User: The target is an FKBP-type peptidyl-prolyl cis-trans isomerase from Comamonas.

Target sequence: MQWASVRAFLWALPSLFLALSGTAAAEVHSNGLIFESLVQGTGPSPTASDVIKVHYRGYFPDSGKEFDSSYARNRPIEFPLGSVIACWQEGTQRMRVGGKARFTCPPSLAYGTRGSGRVIPPNATLSFDVELLGIQGR

Starting nanobody sequence: QVQLQESGGGLVQPGGSLRLSCAASGSTLSNNDVGWYRQVPGKERELVATIFVFPGTFFADSARGRFTISRGNAKNTVYLQMNNLKPEDTAVYYCWSQNVYDDDPDTWGQGTQVTVSS

Predicted complex (target, then binder):
Amino acid sequence: MQWASVRAFLWALPSLFLALSGTAAAEVHSNGLIFESLVQGTGPSPTASDVIKVHYRGYFPDSGKEFDSSYARNRPIEFPLGSVIACWQEGTQRMRVGGKARFTCPPSLAYGTRGSGRVIPPNATLSFDVELLGIQGR
Amino acid sequence: QVQLQESGGGLVQPGGSLRLSCAASGSTLSNNDVGWYRQVPGKERELVATIFVFPGTFFADSARGRFTISRGNAKNTVYLQMNNLKPEDTAVYYCWSQNVYDDDPDTWGQGTQVTVSS
Repeated sequence: MQWASVRAFLWALPSLFLALSGTAAAEVHSNGLIFESLVQGTGPSPTASDVIKVHYRGYFPDSGKEFDSSYARNRPIEFPLGSVIACWQEGTQRMRVGGKARFTCPPSLAYGTRGSGRVIPPNATLSFDVELLGIQGR
Repeated sequence: QVQLQESGGGLVQPGGSLRLSCAASGSTLSNNDVGWYRQVPGKERELVATIFVFPGTFFADSARGRFTISRGNAKNTVYLQMNNLKPEDTAVYYCWSQNVYDDDPDTWGQGTQVTVSS
């Protein structure tokens, strides 16, 4: 009764088939933003006028080299959403509180052909893993 | 045309702390990435820390864990808090800024001396 009894629960195999692989495809937007939800949040979404609180990690996707992390400092950041680069404005408004997402920011949504000082080179694509912890006053 | 003025340098013993200030005049720093560089005589300026408009920060390995960088409430000020200072932190510290949204040249302050000695 080895394999035959297992076949009586072929429903379990279809359930295993439905396990969607857990790798949801990233959303590629027309402006070049690549957005990937890593953990779906259940709270509210920010608007452009909100002050939000996040943990984040920033890195260069080609090399994987990290250029910043709030986790490394063990301190989330709070900021007004209208005062940040376009990639972050759009990416965080696609999230819900309690969620985690990855933004891959083309240069046009980040620092363009100029870059920033000696940290962000010209024409850099940047990736961020962002955990949305809260929205001030909501 | 932002003009930058550093302050807060001085003489401190090893293990001590200093807080450097970078104050802007002529404009705010709200749209600017702002950084601290330092220079020892005979060497090139080296990056210490940057605070970005994407609201993150960067620290050189020599500063990570000991220094923090923040924006002041008055939108025209950036601070570098330096803790657990070592003799090798002795340098002239320069504030640097770059507007994220325009093509104006980078701006540098005149520098402030930090000396760490027993």

All structures and binding changes here are computed predictions, not laboratory measurements.

For the first step, tell me whether the binder edits T50->A and T57->I affect binding.

Reply: They seem to: predicted binding weakens. In the binder's CDR2, T50 grazes target V119, while T57 hydrogen-bonds to target R73 and, through its backbone, D68. Isoleucine lacks threonine's hydroxyl, which may matter, but the variant has no reliable pose and neither edit is isolated. The starting sequence remains the working design.

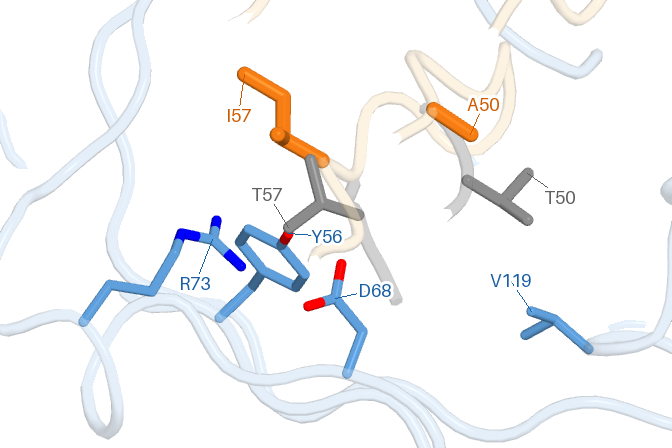
T50->A and T57->I near target D68, R73 and V119, with old side chains gray, new ones orange and target residues blue. Throughout, dashed lines are the polar contacts of just the one model drawn; the text goes by what most predictions agree on, which may be fewer bonds.

User: Would F52->Y hurt how the binder sticks?

Reply: Yes, it's predicted to hurt badly, so phenylalanine stays. F52, in CDR2, rests against target V119 and I120. With tyrosine, no dependable complex emerges, perhaps because the added hydroxyl is poorly accommodated beside this hydrophobic pair.

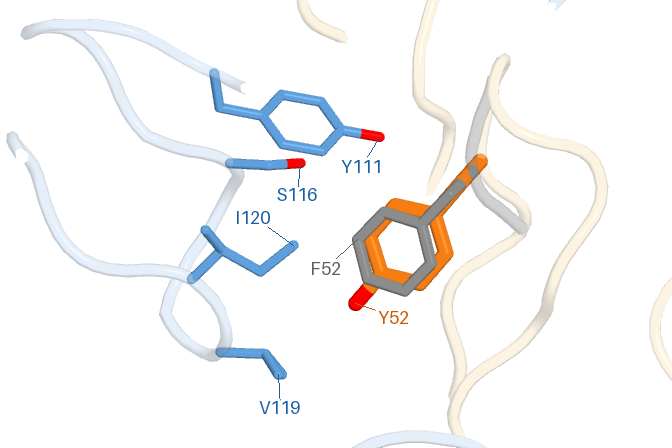
F52->Y near target Y111, S116, V119 and I120.

User: Rank F52->I with P105->V against the working design.

Reply: The working design is predicted to bind more strongly and is kept. The edits remove the ring lying against target V119 and I120, plus a CDR3 proline that brushes target R114. The variant's placement is uncertain, so its contacts cannot apportion the loss.

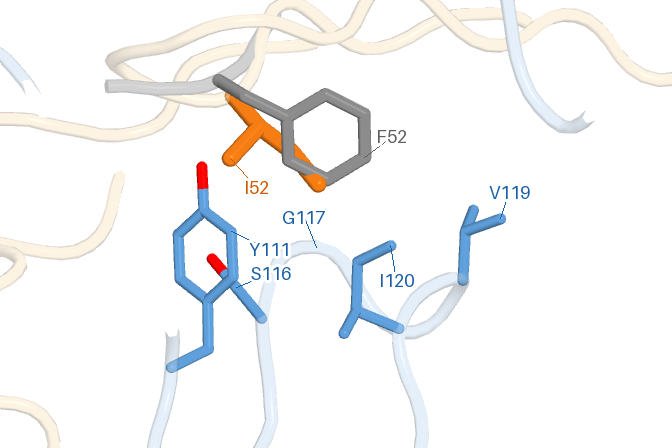
F52->I near target S116, G117, V119 and I120.

User: Does a variant with P55->I and D103->H bind less or more avidly?

Reply: Far less avidly, by prediction, so both edits are dropped. P55, in CDR2, nestles among target I77, F79, V84 and W88, whereas D103, in CDR3, only skims target R114. That makes the proline the likelier cause, though there is no trustworthy new pose to inspect.

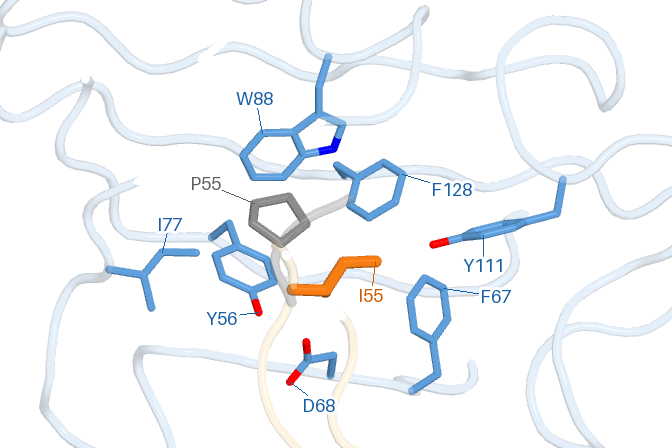
P55->I near target Y56, I77 and W88.

User: What's the effect of F58->L?

Reply: Negative, as modelled. This CDR2 position trades target V119 for target F67, and the binder's framework Y37 stops packing against target R118. The smaller leucine may support that target loop less well. F58 stays.

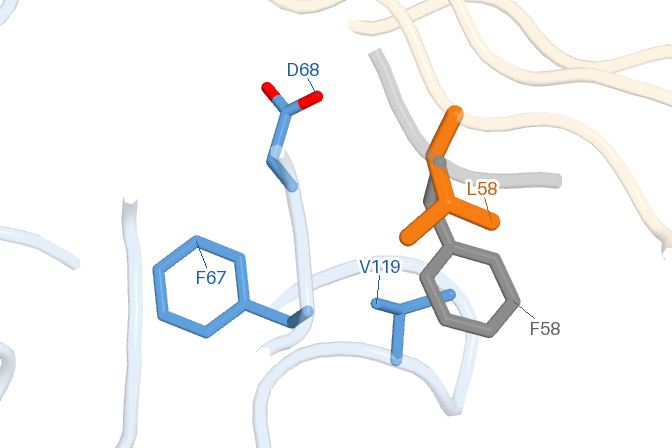
F58->L near target F67, D68 and V119.

User: Should P55->I alone be considered a downgrade?

Reply: Yes, a large predicted downgrade, again without a reliable pose. Replacing proline is therefore damaging by itself, and P55 is retained. Its compact, constrained ring probably both shapes CDR2 and fits the hydrophobic hollow around target F79 and W88.

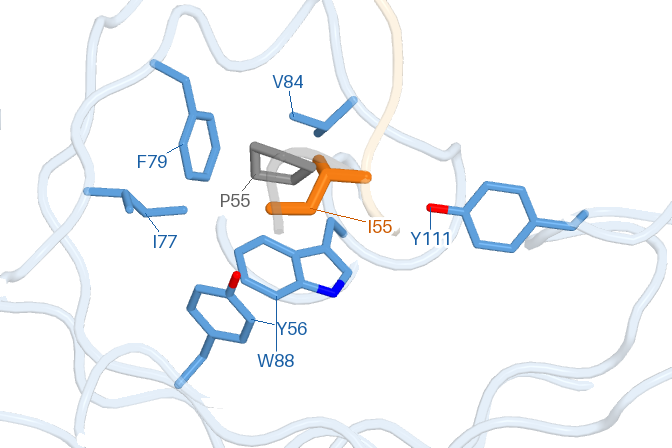
P55->I near target I77, F79, V84 and W88.

User: Tell me whether F52->I alone affects binding.

Reply: It seems to: predicted binding weakens sharply, and the edit is discarded. No convincing pose shows what becomes of the contacts with target V119 and I120. Hydrophobicity alone appears insufficient, as a branched side chain may not cover the surface a flat ring does.

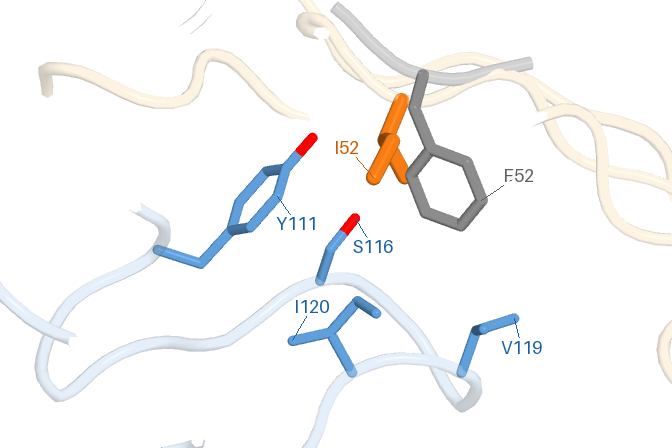
F52->I laid onto the earlier design's pose, near target Y111, V119 and I120.

User: Would F59->R hurt binding?

Reply: No, the prediction shows no real effect. F59, in CDR2, has no consistent target contact, and arginine only just reaches target R73, so the position seems peripheral. The working design is unchanged.

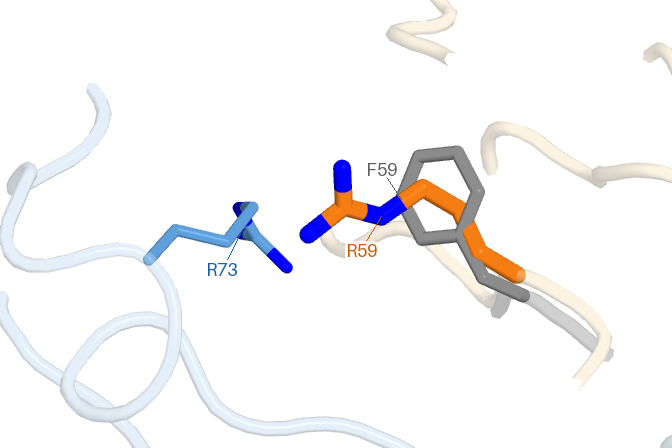
F59->R near target R73.

User: Which binds more strongly, F58->W with Q98->E or the working design?

Reply: The working design, by prediction, so it stands. Binder F58 leans on target V119, while Q98, in CDR3, lies against target R114 and hydrogen-bonds to the target's G115 backbone. Tryptophan may be too bulky, and glutamate loses the amide's hydrogen-bond donor, but the variant's uncertain pose supports neither explanation over the other.

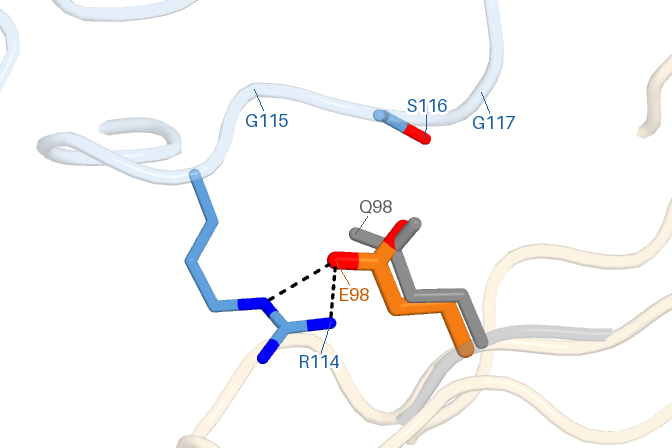
Q98->E near target R114, G115, S116 and G117.

User: Does the V100->Y variant bind less or more avidly?

Reply: More avidly, as computed, and it becomes the working design. V100, in CDR3, touches only target Y111. Tyrosine keeps that contact, reaches target I85 and A110, and hydrogen-bonds to the A110 backbone. A longer ring with a polar tip seems to suit this helical patch. Binder Y37 also gains a hydrogen bond to the target's R118 backbone.

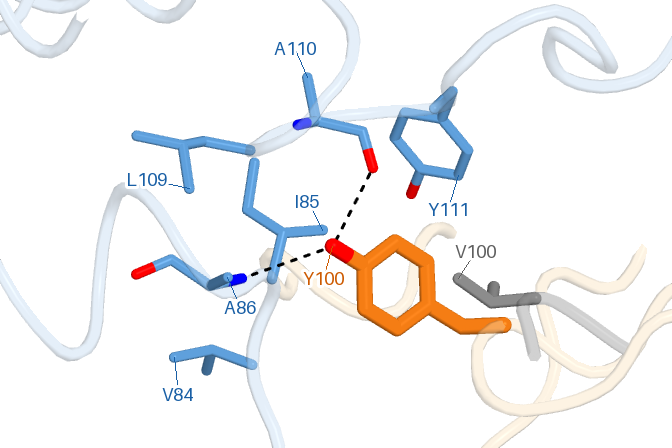
V100->Y near target I85, A110 and Y111.

User: What's the effect of Y100->W?

Reply: Negative, according to the prediction. Tryptophan still meets target I85 and Y111 and adds A86, but loses both the packing and the hydrogen bond with target A110. Extra aromatic surface apparently cannot compensate, so Y100 stays.

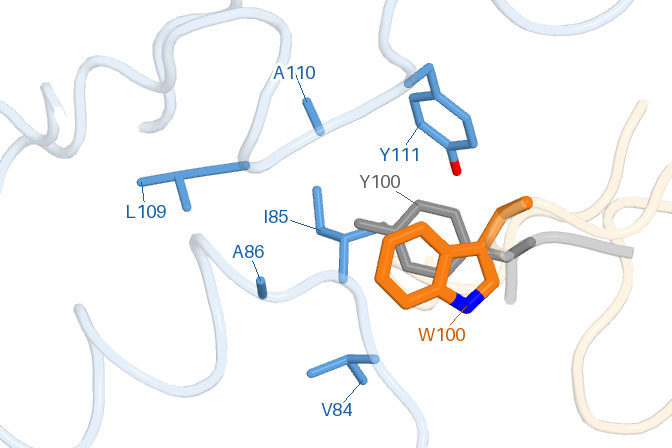
Y100->W near target I85, A86, A110 and Y111.

User: Is V53->A a downgrade from the working design?

Reply: Yes, a predicted downgrade, so valine remains. V53, in CDR2, sits against target V84, whereas alanine makes only glancing contact with target S83, V84, I85 and Y111. A lone methyl group is probably too small to pack against this loop.

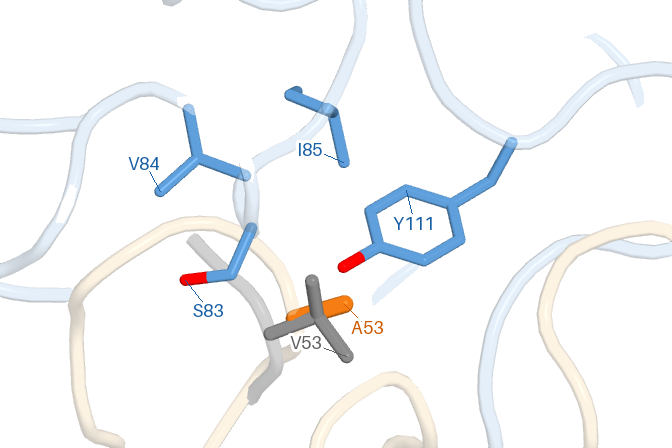
V53->A near target S83, V84, I85 and Y111.

User: Tell me whether F52->W with T57->M affects binding.

Reply: It seems to: predicted binding improves, and both edits join the working design. W52 keeps target V119 and I120 while its larger ring extends to F67 and D68. M57 retains threonine's backbone hydrogen bond to target D68 and adds packing against target R73. Binder P55 also gains a backbone hydrogen bond to target Y56. Broader packing plausibly helps, but this step cannot credit either edit separately.

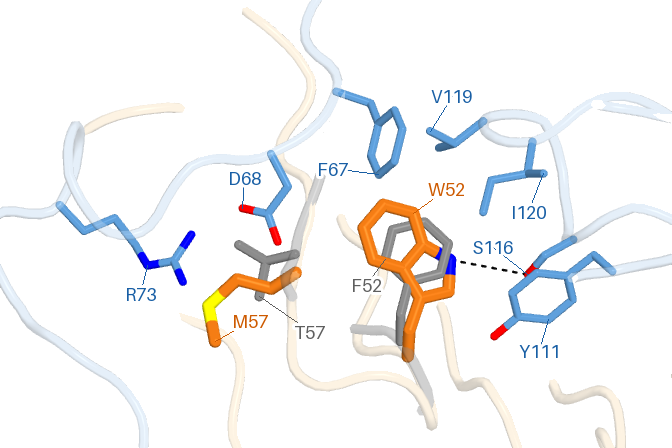
F52->W and T57->M near target F67, D68, R73, V119 and I120.

User: Would F54->M hurt how the binder sticks?

Reply: No, it's predicted to help, actually, and is carried forward. Like phenylalanine, methionine at this CDR2 position fills the pocket of target F67, I85, Y111, I120 and F128. Its backbone now hydrogen-bonds to target Y111 and the I85 backbone, although binder P55 loses its bond to target Y56. The flexible side chain may let the loop settle more favorably.

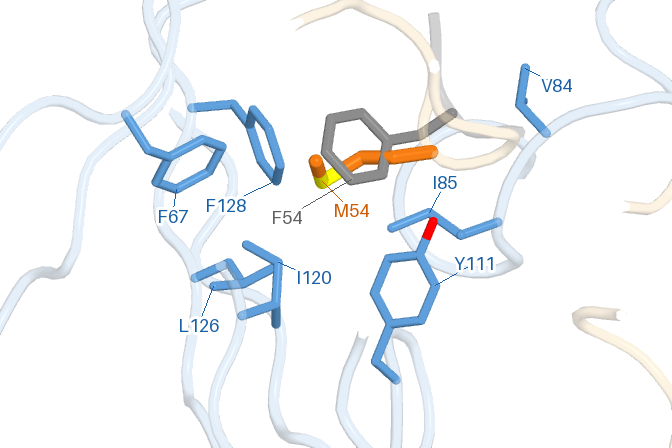
F54->M near target F67, I85, Y111, I120 and F128.

User: Rank F58->Y against the working design: which binds more strongly?

Reply: Neither; they look equivalent in the prediction, so F58 stays. Phenylalanine here now touches target F67 and V119. Tyrosine keeps only V119, and binder M54 loses its backbone bond to target I85. Preserving a ring of similar size may be enough.

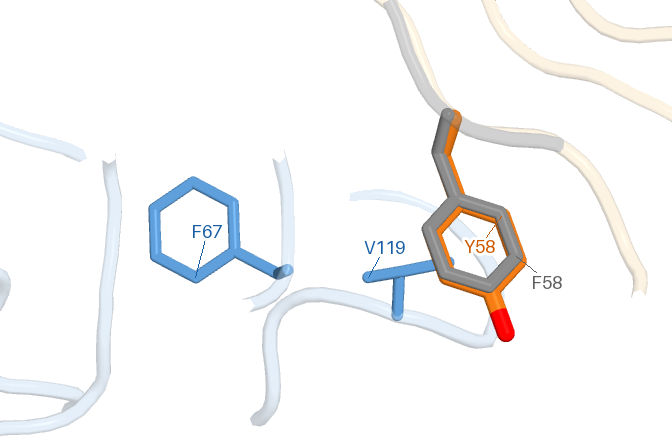
F58->Y near target F67 and V119.

User: Does F58->I with D103->Y bind less or more avidly?

Reply: Much less avidly, as modelled, so neither edit is kept. I58 holds target V119 but swaps F67 for D68, and Y103 packs against target R114, which aspartate only grazes. Binder Y37 loses its packing and hydrogen bond with target R118, and binder W52 trades target F67 for S116. Binder V53 and M54 gain backbone hydrogen bonds to target I85 and W88, respectively. The losses may outweigh the gains, but the contacts don't clearly explain so large a drop.

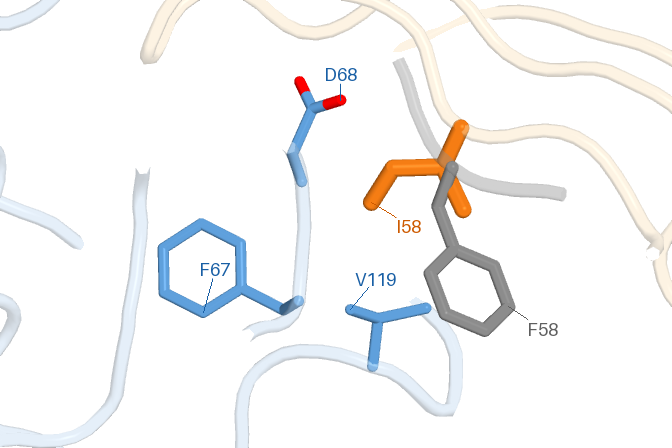
F58->I near target F67, D68 and V119.

User: What's the effect of M54->I with F58->I?

Reply: Negative, and strongly so in the prediction; both edits are dropped. I54 gains target W88 but loses F67, I120 and both of methionine's backbone hydrogen bonds. I58 keeps target F67 but exchanges V119 for D68. Binder W52 and M57 lose target D68, and M57 replaces its packing against target R73 with a backbone hydrogen bond. Branching near the backbone may distort CDR2, though neither edit can be blamed alone.

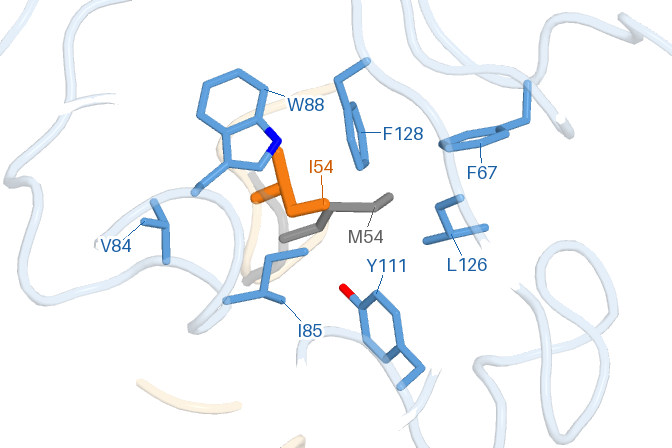
M54->I near target F67, I85, W88, Y111 and F128.

User: Which design is best overall?

Reply: The working design carrying F52->W, F54->M, T57->M and V100->Y. It is predicted to bind far better than the start, with a confidently modelled interface.

Final sequence: QVQLQESGGGLVQPGGSLRLSCAASGSTLSNNDVGWYRQVPGKERELVATIWVMPGMFFADSARGRFTISRGNAKNTVYLQMNNLKPEDTAVYYCWSQNYYDDDPDTWGQGTQVTVSS

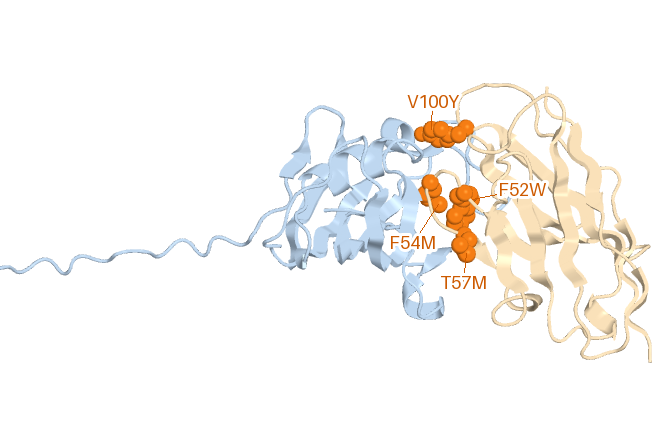
The whole final complex, with the target pale blue, the binder pale orange and side chains that differ from the start as orange spheres.

User: What does this target want from a binder?

Reply: The predictions favor a hydrophobic CDR2 fitted to the target's pocket: valine at 53, flexible methionine at 54, proline at 55, and phenylalanine or tyrosine at 58. Tryptophan at 52 and methionine at 57 are favored as a pair. In CDR3, they favor tyrosine at 100, which both packs and bonds to the target's A110 backbone.

Polar contacts surround this core, though their individual worth is untested. Binder D33 bonds to target Y111 and S116, binder Y37 and R45 hold target R118, and CDR3 gathers around target R114, including a salt bridge from binder D106.

The predictions argue against tyrosine or isoleucine at binder position 52, alanine at 53, isoleucine at 55, leucine at 58 and tryptophan at 100. Isoleucine at 54 or 58 is also suspect, though seen only alongside other edits. At these positions, shape appears to matter as much as hydrophobicity.